Editing a minibinder against a bacterial thioredoxin domain-containing protein

The target, a bacterial thioredoxin domain-containing protein: MSTLRPGSALPVGGAFDLVDHDGRPVTHETFRGAYALVFFGFTHCRVVCPRALGRLSTVLGLLGPDAARMQPLYITVDPERDHPSVMKAFLARWPGFLGLTGSREQIEAAKAAFHVFARRRDDPEDPNGYAVPHTAITYVIDPEGVCVDHFTDALSADEVAERLRTLIARNHRLNASEAGE

The starting binder, 94 residues long: GLTMQDVYDELMRLMKEFSDAVASQYNPYPDVHVEVDYSLDDDLNFELEINVDFAPDIDPKEAERILSQLQLYLNTFSRDLGTVKERLIREANQ

Folding the sequences together gives this model.
């Protein structure tokens, strides 16, 4: 018996009802058929979010053609400042990322579904603003809408790419077996 | 191949990243304190201890969210540690 005993796995991921950075309503069902890579952040995050987005972009590059199976989602924890057009401008540096925002109530429901702790605090480098420290976890939602993995910044881009390849290969093998009767 | 130093460095990285992520997330706030103590020796014996202290007036919903998020960090650490274990098993079988 190990000295670290994981408790019962709590369900993570689930229903959300948000607005994308083009103003379109989206839900968790919008992304069925692809792997959703979900990361919570905010556009005033100067270091952690750009670093995480850069790492995920590197991962997508490592996947080559399989990157087409992925939909990276950047969900704000700061909906008061992060309106759709603000999200779109912020994400222009990372092509392929879709920004998601919404009402305060919609964002709180999404945070609850993914077990996100995010609380406003004063920004020591911006006396006229604030920061929202948040979970540095990326969630992997499979094409059927099930959260099948999650990871932190502890993994390198190569390690993340390898995990994603394994998930894709497992699914491809199952689909080929069913189709090739 | 994989050396004992490589395994040491990887374990140290995992424990440090876990400790830093948890402490930086929670310790700016006065109503929660999280302390992570860890050690690793040259024989790869390690300890990881997590202490969580909530102020008596913390909102129970916030405390629940903090514990749920910490559980996710622990699950991630456990999976990453499994990766190191699998590499050691493969090296031992060669």
């Amino acid at each position: 018996m190990s000295t670290l005993r994981p408790g019962s796995a709590l369900p993570v991921g689930g229903a959300f009802d948000l607005v994308d950075h083009d103003g379109r309503p989206v839900t968790h069902e919008t992304f069925r058929g692809a792997y959703a890579l979900v990361f919570f952040g905010f556009t005033h995050c100067r270091v952690v979010c750009p670093r995480a987005l850069g790492r995920l972009s590197t991962v997508l590059g490592l996947l080559g053609p399989d990157a087409a199976r992925m939909q990276p989602l950047y969900i704000t924890v700061d909906p008061e400042r992060d309106h759709p057009s603000v999200m779109k401008a912020f994400l222009a540096r990372w092509p392929g990322f879709l920004g998601l925002t919404g009402s305060r109530e919609q964002i709180e429901a999404a945070k609850a579904a993914f077990h996100v702790f995010a609380r406003r605090r004063d920004d020591p480098e911006d006396p006229n603003g604030y920061a929202v420290p948040h979970t540095a976890i990326t969630y992997v939602i499979d094409p059927e809408g099930v959260c099948v993995d999650h990871f932190t910044d502890a993994l390198s881009a190569d390690e993340v790419a390898e995990r994603l390849r394994t998930l894709i290969a497992r699914n491809h093998r199952l689909n080929a077996s069913e189709a090739g009767e | 191949g994989l050396t004992m130093q490589d395994v040491y460095d990887e374990l140290m990285r995992l424990m440090k990243e876990f400790s830093d992520a948890v402490a930086s997330q929670y310790n700016p706030y006065p109503d929660v304190h999280v302390e992570v103590d860890y050690s690793l020796d040259d024989d790869l014996n390690f300890e990881l201890e997590i202490n969580v202290d909530f102020a008596p007036d913390i909102d129970p919903k916030e405390a629940e969210r903090i514990l749920s998020q910490l559980q996710l960090y622990l699950n991630t650490f456990s999976r990453d540690l499994g990766t190191v274990k699998e590499r050691l098993i493969r090296e031992a079988n060669q």

The starting binder lays two helices and a loop across target loops bearing F117, R119 and T135, a strand bearing H150, and a helix bearing E159 and R163. All structures and outcomes here are computed, and none has been measured. Each candidate edits the baseline, meaning the best binder so far, and is compared with it.

Could Q to S at position 69 boost binding? Yes, it is predicted to. Binder Q69, in the second helix, rests against target F117 and hydrogen-bonds to T135, whereas serine only grazes them. The smaller side chain may let its neighbours settle, since binder Q25 gains a hydrogen bond to target T135 and the binder loop reaches target P133. The edit is kept.

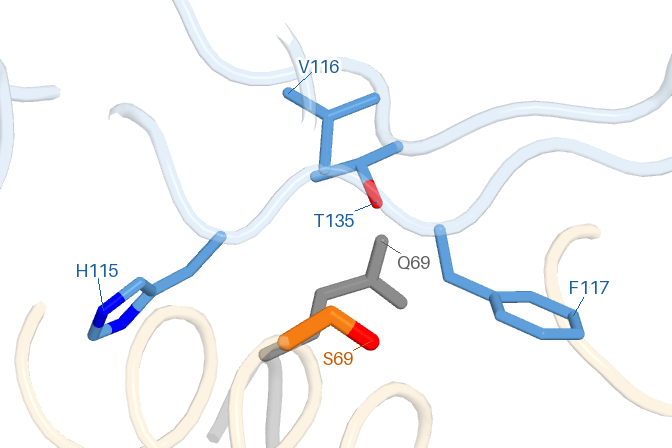
Q to S at position 69 near target H115, F117 and T135, with the old side chain gray, the new one orange and target residues blue. In every panel, a dashed line is a polar contact in that particular model; the text follows the consensus of the predictions, so the two can differ.

Is the effect on affinity of Q to N at position 25, with N to D at position 75, positive, negative, or null? Positive, in the prediction. Binder N25, in the first helix, keeps the hydrogen bonds to target F117 and T135 with a shorter side chain. Binder D75 still bonds to target H150 but leaves L10. These similar contacts do not explain the gain. Both edits carry forward.

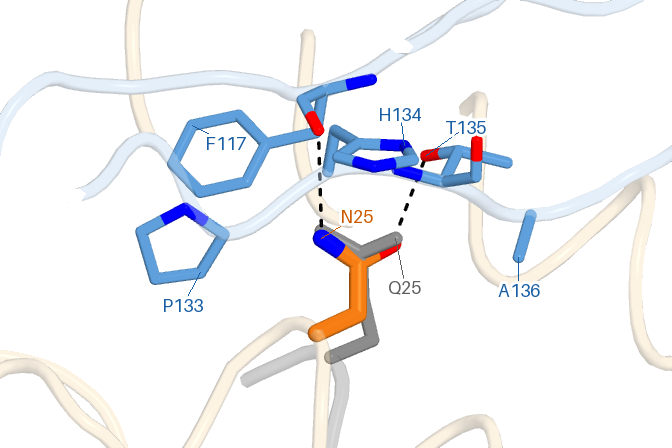
Q to N at position 25, with target F117, H134 and T135.

Is Y to Q at position 29, with D to Y at position 75, an upgrade? No, a predicted downgrade. In the binder loop, glutamine hydrogen-bonds to target R119 but gives up the ring's packing against F117, R119 and P133. Binder Y75 touches target L10 and H150 without aspartate's hydrogen bond. Either loss could matter, and the baseline stands.

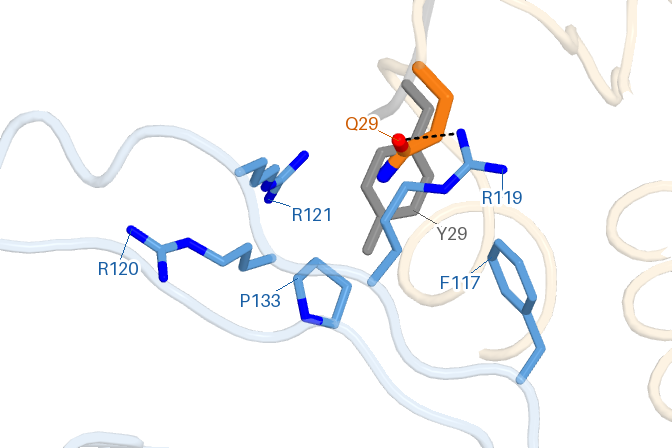
Y to Q at position 29, with target F117, R119 and P133.

Could D to N at position 31 strengthen binding? No, predicted binding falls sharply. Binder D31 forms a salt bridge from the loop to target R119, while asparagine finds no lasting partner. The two are nearly the same size, so the charge is probably what counts. Aspartate stays.

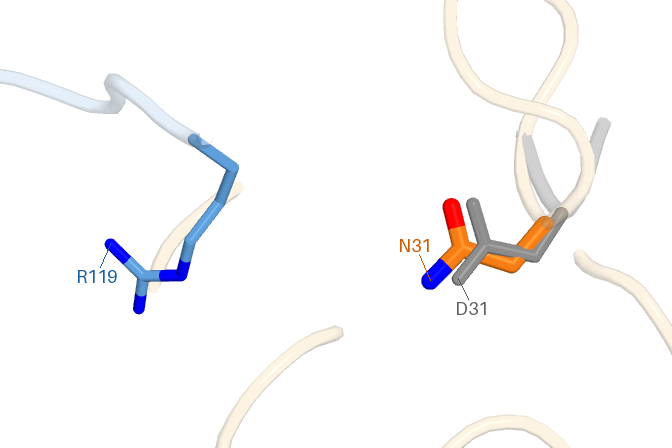
D to N at position 31, with target R119.

Is the effect of R to E at position 13 positive, negative, or null? Roughly null for computed affinity. Binder R13, in the first helix, pairs with target E159 and hydrogen-bonds to the A154 backbone. Glutamate merely brushes target A154, suggesting that those bonds add little. The edit is not adopted.

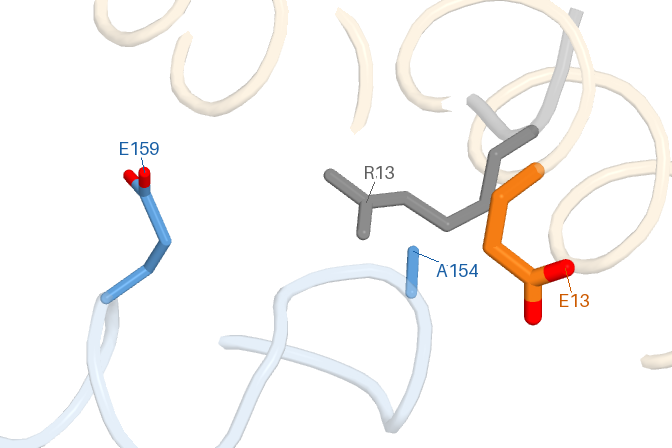
R to E at position 13, with target A154 and E159.

Is Y to F at position 26, with Y to R at position 29, an upgrade? No, a large predicted downgrade. Both binder tyrosines lie against target F117, and the candidate cannot be placed reliably, so its contacts are unknown. Arginine may be repelled by target R119 and R121, though the lost hydroxyl at binder position 26 could also contribute. Neither edit is kept.

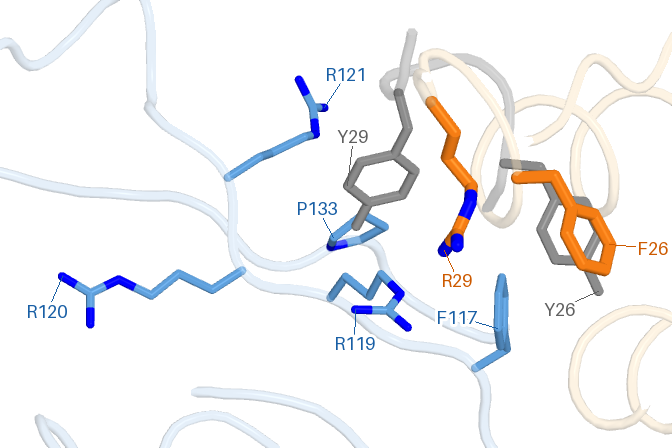
Y to R at position 29 and Y to F at position 26, with target F117, R119 and R121.

Could L to S at position 72 boost affinity? No, it is expected to reduce it. Binder L72 reaches from the second helix to target I137, Y139 and H150. Small, polar serine only skims this largely hydrophobic patch and probably leaves it poorly covered. Leucine remains.

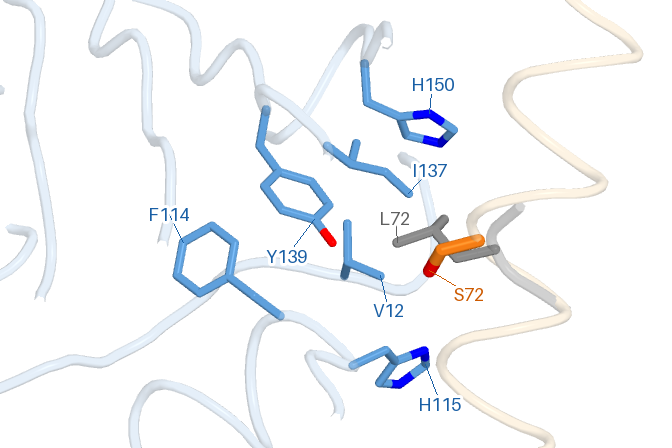
L to S at position 72, with target V12, I137, Y139 and H150.

Is the effect of I to L at position 66, with S to D at position 69, positive, negative, or null? Strongly negative for modelled affinity. Binder L66 still meets target F117, and binder D69 gains packing and a hydrogen bond at target T135. Meanwhile, binder N25 loses hydrogen bonds to target T135 and the F117 backbone. Aspartate may displace it or be costly to bury, but leucine's different branching could also hurt. Both edits are dropped.

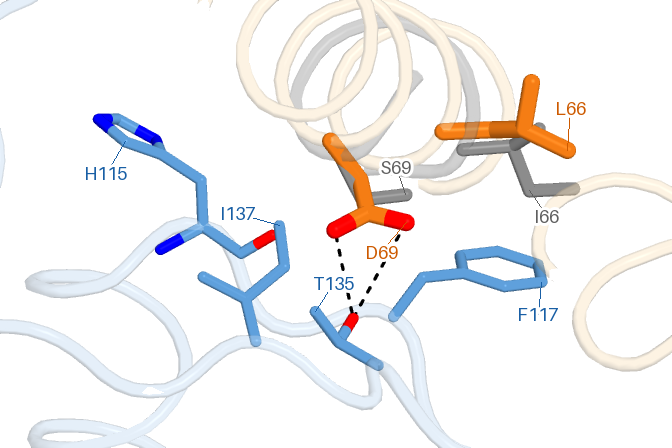
S to D at position 69 and I to L at position 66, with target F117 and T135.

Is I to L at position 66, with D to M at position 80, an upgrade? No, a steep downgrade in predicted binding. Methionine, in the second helix, lies against target A154 and L155 but forfeits the salt bridge to R163. That is a plausible cost, although binder L66, still touching target F117, is shared with the previous candidate and remains a suspect. The baseline holds.

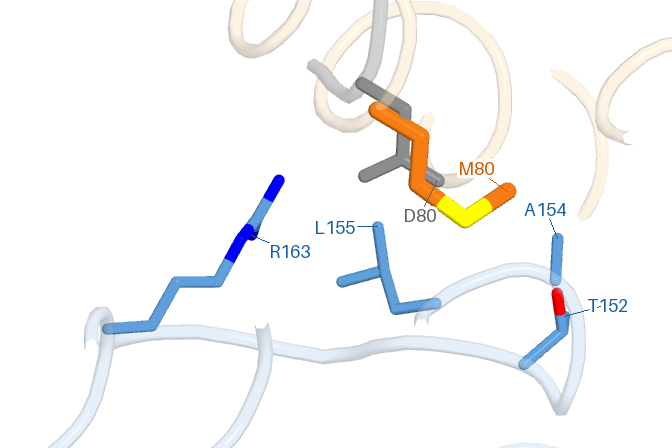
D to M at position 80, with target A154, L155 and R163.

Could Y to F at position 29 improve binding? Yes, the prediction improves. Removing the hydroxyl sacrifices hydrogen bonds to the target backbone at R119 and P133, yet the ring keeps its packing and adds target R121. Aromatic packing seems to matter more here than hydrogen bonding, which also fits the glutamine and arginine candidates. Binder F29 joins the baseline.

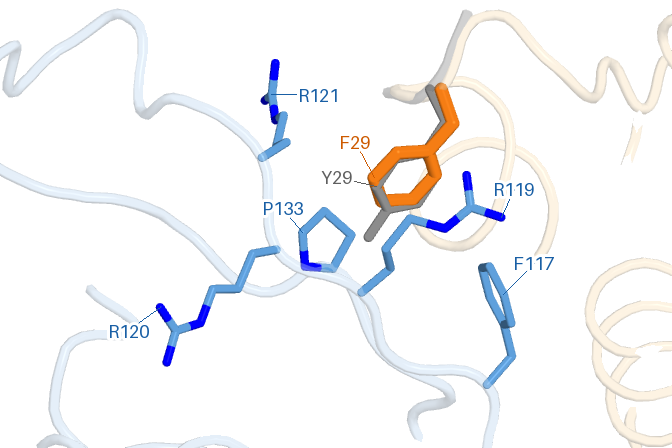
Y to F at position 29, with target F117, R119, R121 and P133.

Is the effect of R to N at position 13, with N to G at position 25, positive, negative, or null? Negative for predicted affinity. Binder N13 preserves the hydrogen bond to the target A154 backbone, but glycine loses asparagine's bonds to target F117 and T135. Since position 13 tolerates glutamate, glycine is the likelier cause, and it may also loosen the helix. Neither edit carries forward.

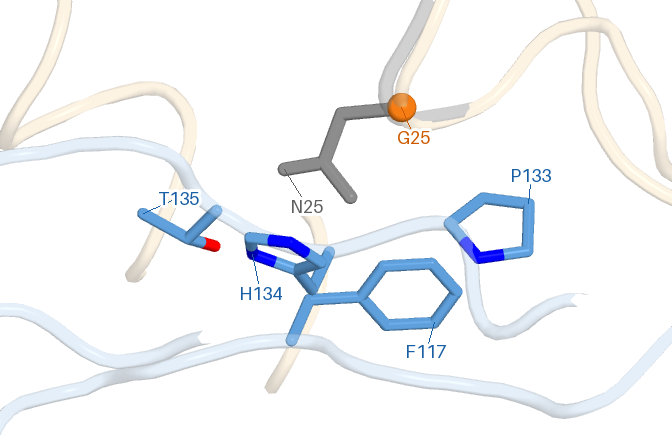
N to G at position 25, with target F117, H134 and T135.

Is T to M at position 76, with R to Q at position 87, an upgrade? No, a major computed downgrade. Both sit in the second helix. Methionine reaches target I137 but loses threonine's hydrogen bond to H150 and contact with F151. Glutamine gives up the salt bridge to target E159. Either polar loss might explain the result, and both edits are discarded.

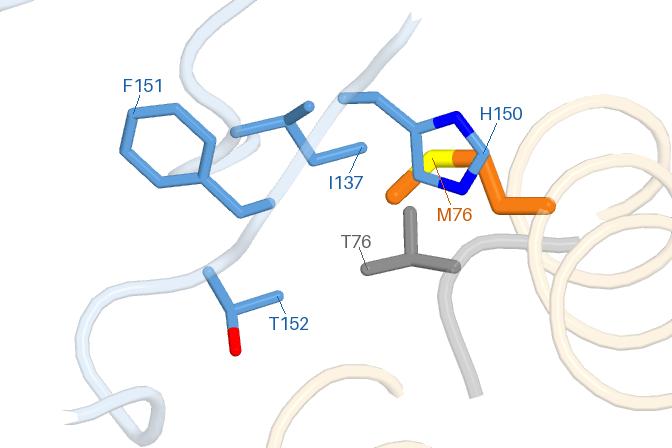
T to M at position 76, with target I137, H150 and F151.

Could D to N at position 75, with D to E at position 80, boost binding? No, expected binding drops greatly. Binder N75 loses the hydrogen bond to target H150 and the contact with L10. Binder E80 bonds to target T152 but no longer pairs with R163, so conserving charge need not conserve a salt bridge. The two effects cannot be separated, and both aspartates stay.

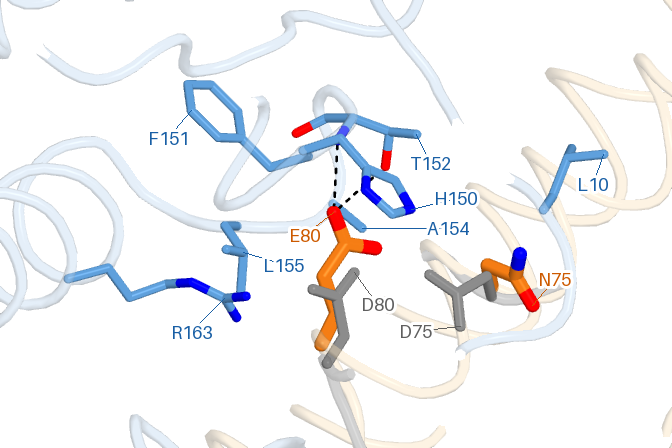
D to E at position 80 and D to N at position 75, with target H150, T152 and R163.

Is the effect of L to E at position 72 positive, negative, or null? Strongly negative, as modelled. Binder L72 nestles among target L10, V12, I137, Y139 and H150, and with glutamate no dependable bound arrangement emerges. Burying a charge there probably costs even more than underfilling the patch with serine. The baseline is unchanged.

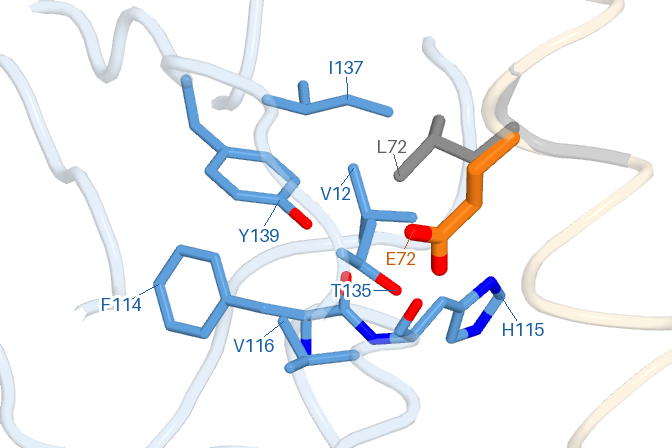
L to E at position 72, overlaid on the baseline's pose, with target V12, I137 and Y139.

Is S to A at position 24, with E to D at position 64, an upgrade? Yes, a predicted upgrade. Binder residue 24 only grazes target P133 before and after, and binder residue 64 has no stable contact, so local contacts offer no explanation. The binder does shift: its Y26 meets target T135, its N25 trades the target F117 backbone for that of H134, and its E49 reaches target T3. Binder R13 and E17 leave target A154. Both edits are kept.

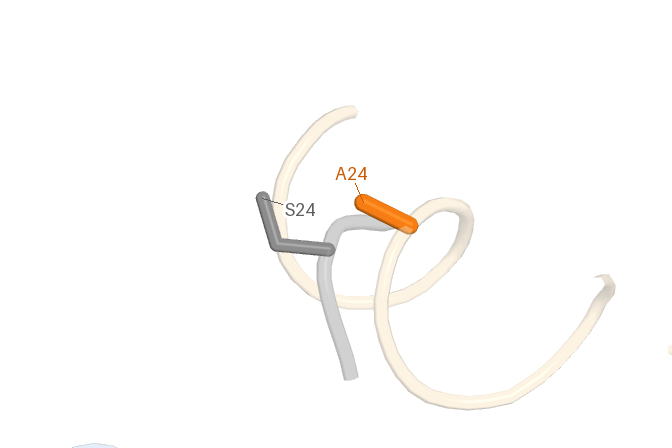
S to A at position 24, with no target residue near enough to draw.

Could E to L at position 62, with L to A at position 72, strengthen binding? No, it is predicted to weaken it. In the second helix, binder L62 cannot keep glutamate's salt bridge to target R119. Alanine retains only faint contact with target H115 and I137, where leucine covers the wider patch. Both losses may contribute, and neither edit is retained.

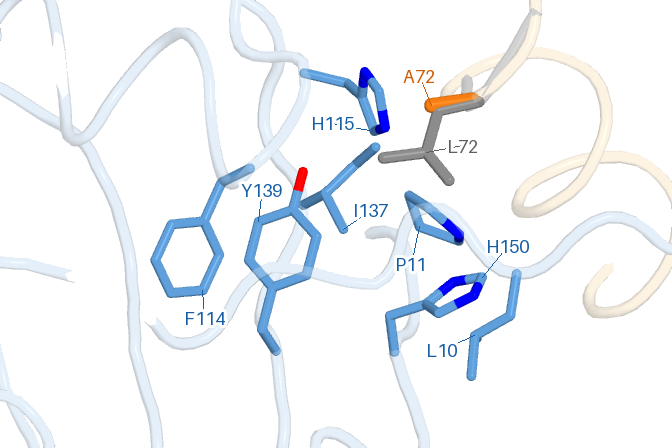
L to A at position 72, with target H115, I137, Y139 and H150.

Is the effect of E to R at position 49 positive, negative, or null? Negative for computed affinity. Binder E49, in the second strand, touches target T3 and forms a salt bridge with R5. Arginine holds neither, perhaps because like charges repel. The binder shifts, regaining contacts with target A154 but losing the backbone hydrogen bond between its I50 and target L4. Glutamate stays.

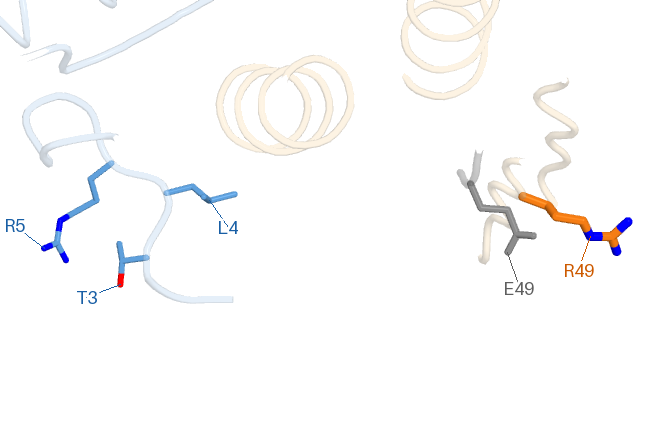
E to R at position 49, with target T3, L4 and R5.

Is Q to V at position 71 an upgrade? No, more of a sidegrade in the prediction. Binder Q71, in the second helix, hydrogen-bonds to the target R5 backbone and touches S8. Valine instead meets target L4 and L10, and binder L70 also reaches target L4. The new packing may offset the lost bond, and the edit is not adopted.

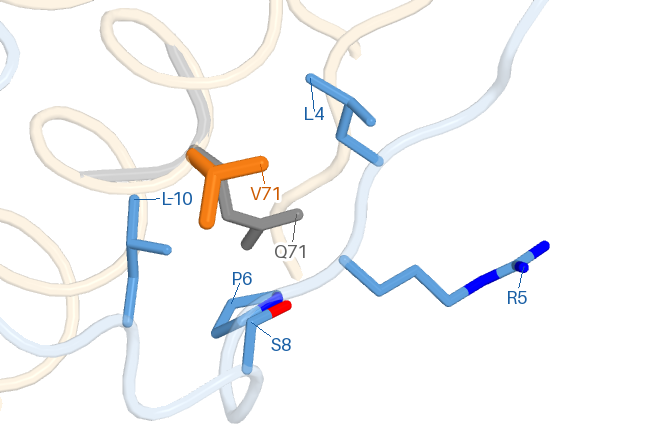
Q to V at position 71, with target L4, R5, S8 and L10.

The best design overall carries A24, N25, F29, D64, S69 and D75. It is predicted to bind far better than the start, with a confidently modelled interface.

Its sequence: GLTMQDVYDELMRLMKEFSDAVAANYNPFPDVHVEVDYSLDDDLNFELEINVDFAPDIDPKEADRILSSLQLYLDTFSRDLGTVKERLIREANQ

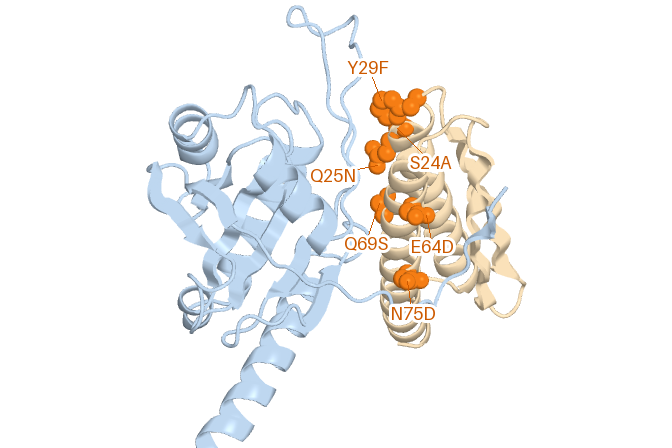
The whole final complex, with the target pale blue, the binder pale orange and side chains that differ from the start as orange spheres.

Around target F117, R119 and T135, the predictions favor a binder with phenylalanine at 29, a negative charge at 31 and a small serine at 69. They favor a substantial hydrophobic side chain, leucine, at binder position 72 against target I137 and Y139. They also favor glutamate at binder position 49 facing target R5, beside the backbone pairing of binder I50 and V52 with target L4 and S2.

Paired edits give less certain support to hydrogen-bonding side chains at binder N25, D75 and T76, and to salt bridges from binder E62, D80 and R87 to target R119, R163 and E159, respectively. Binder positions 13 and 71 each tolerate the lone edit tried there. The predictions disfavor small or charged residues at 72, neutralizing 31 and reversing the charge at 49. More tentatively, they argue against leucine at 66, aspartate at 69 and losing the ring at 29.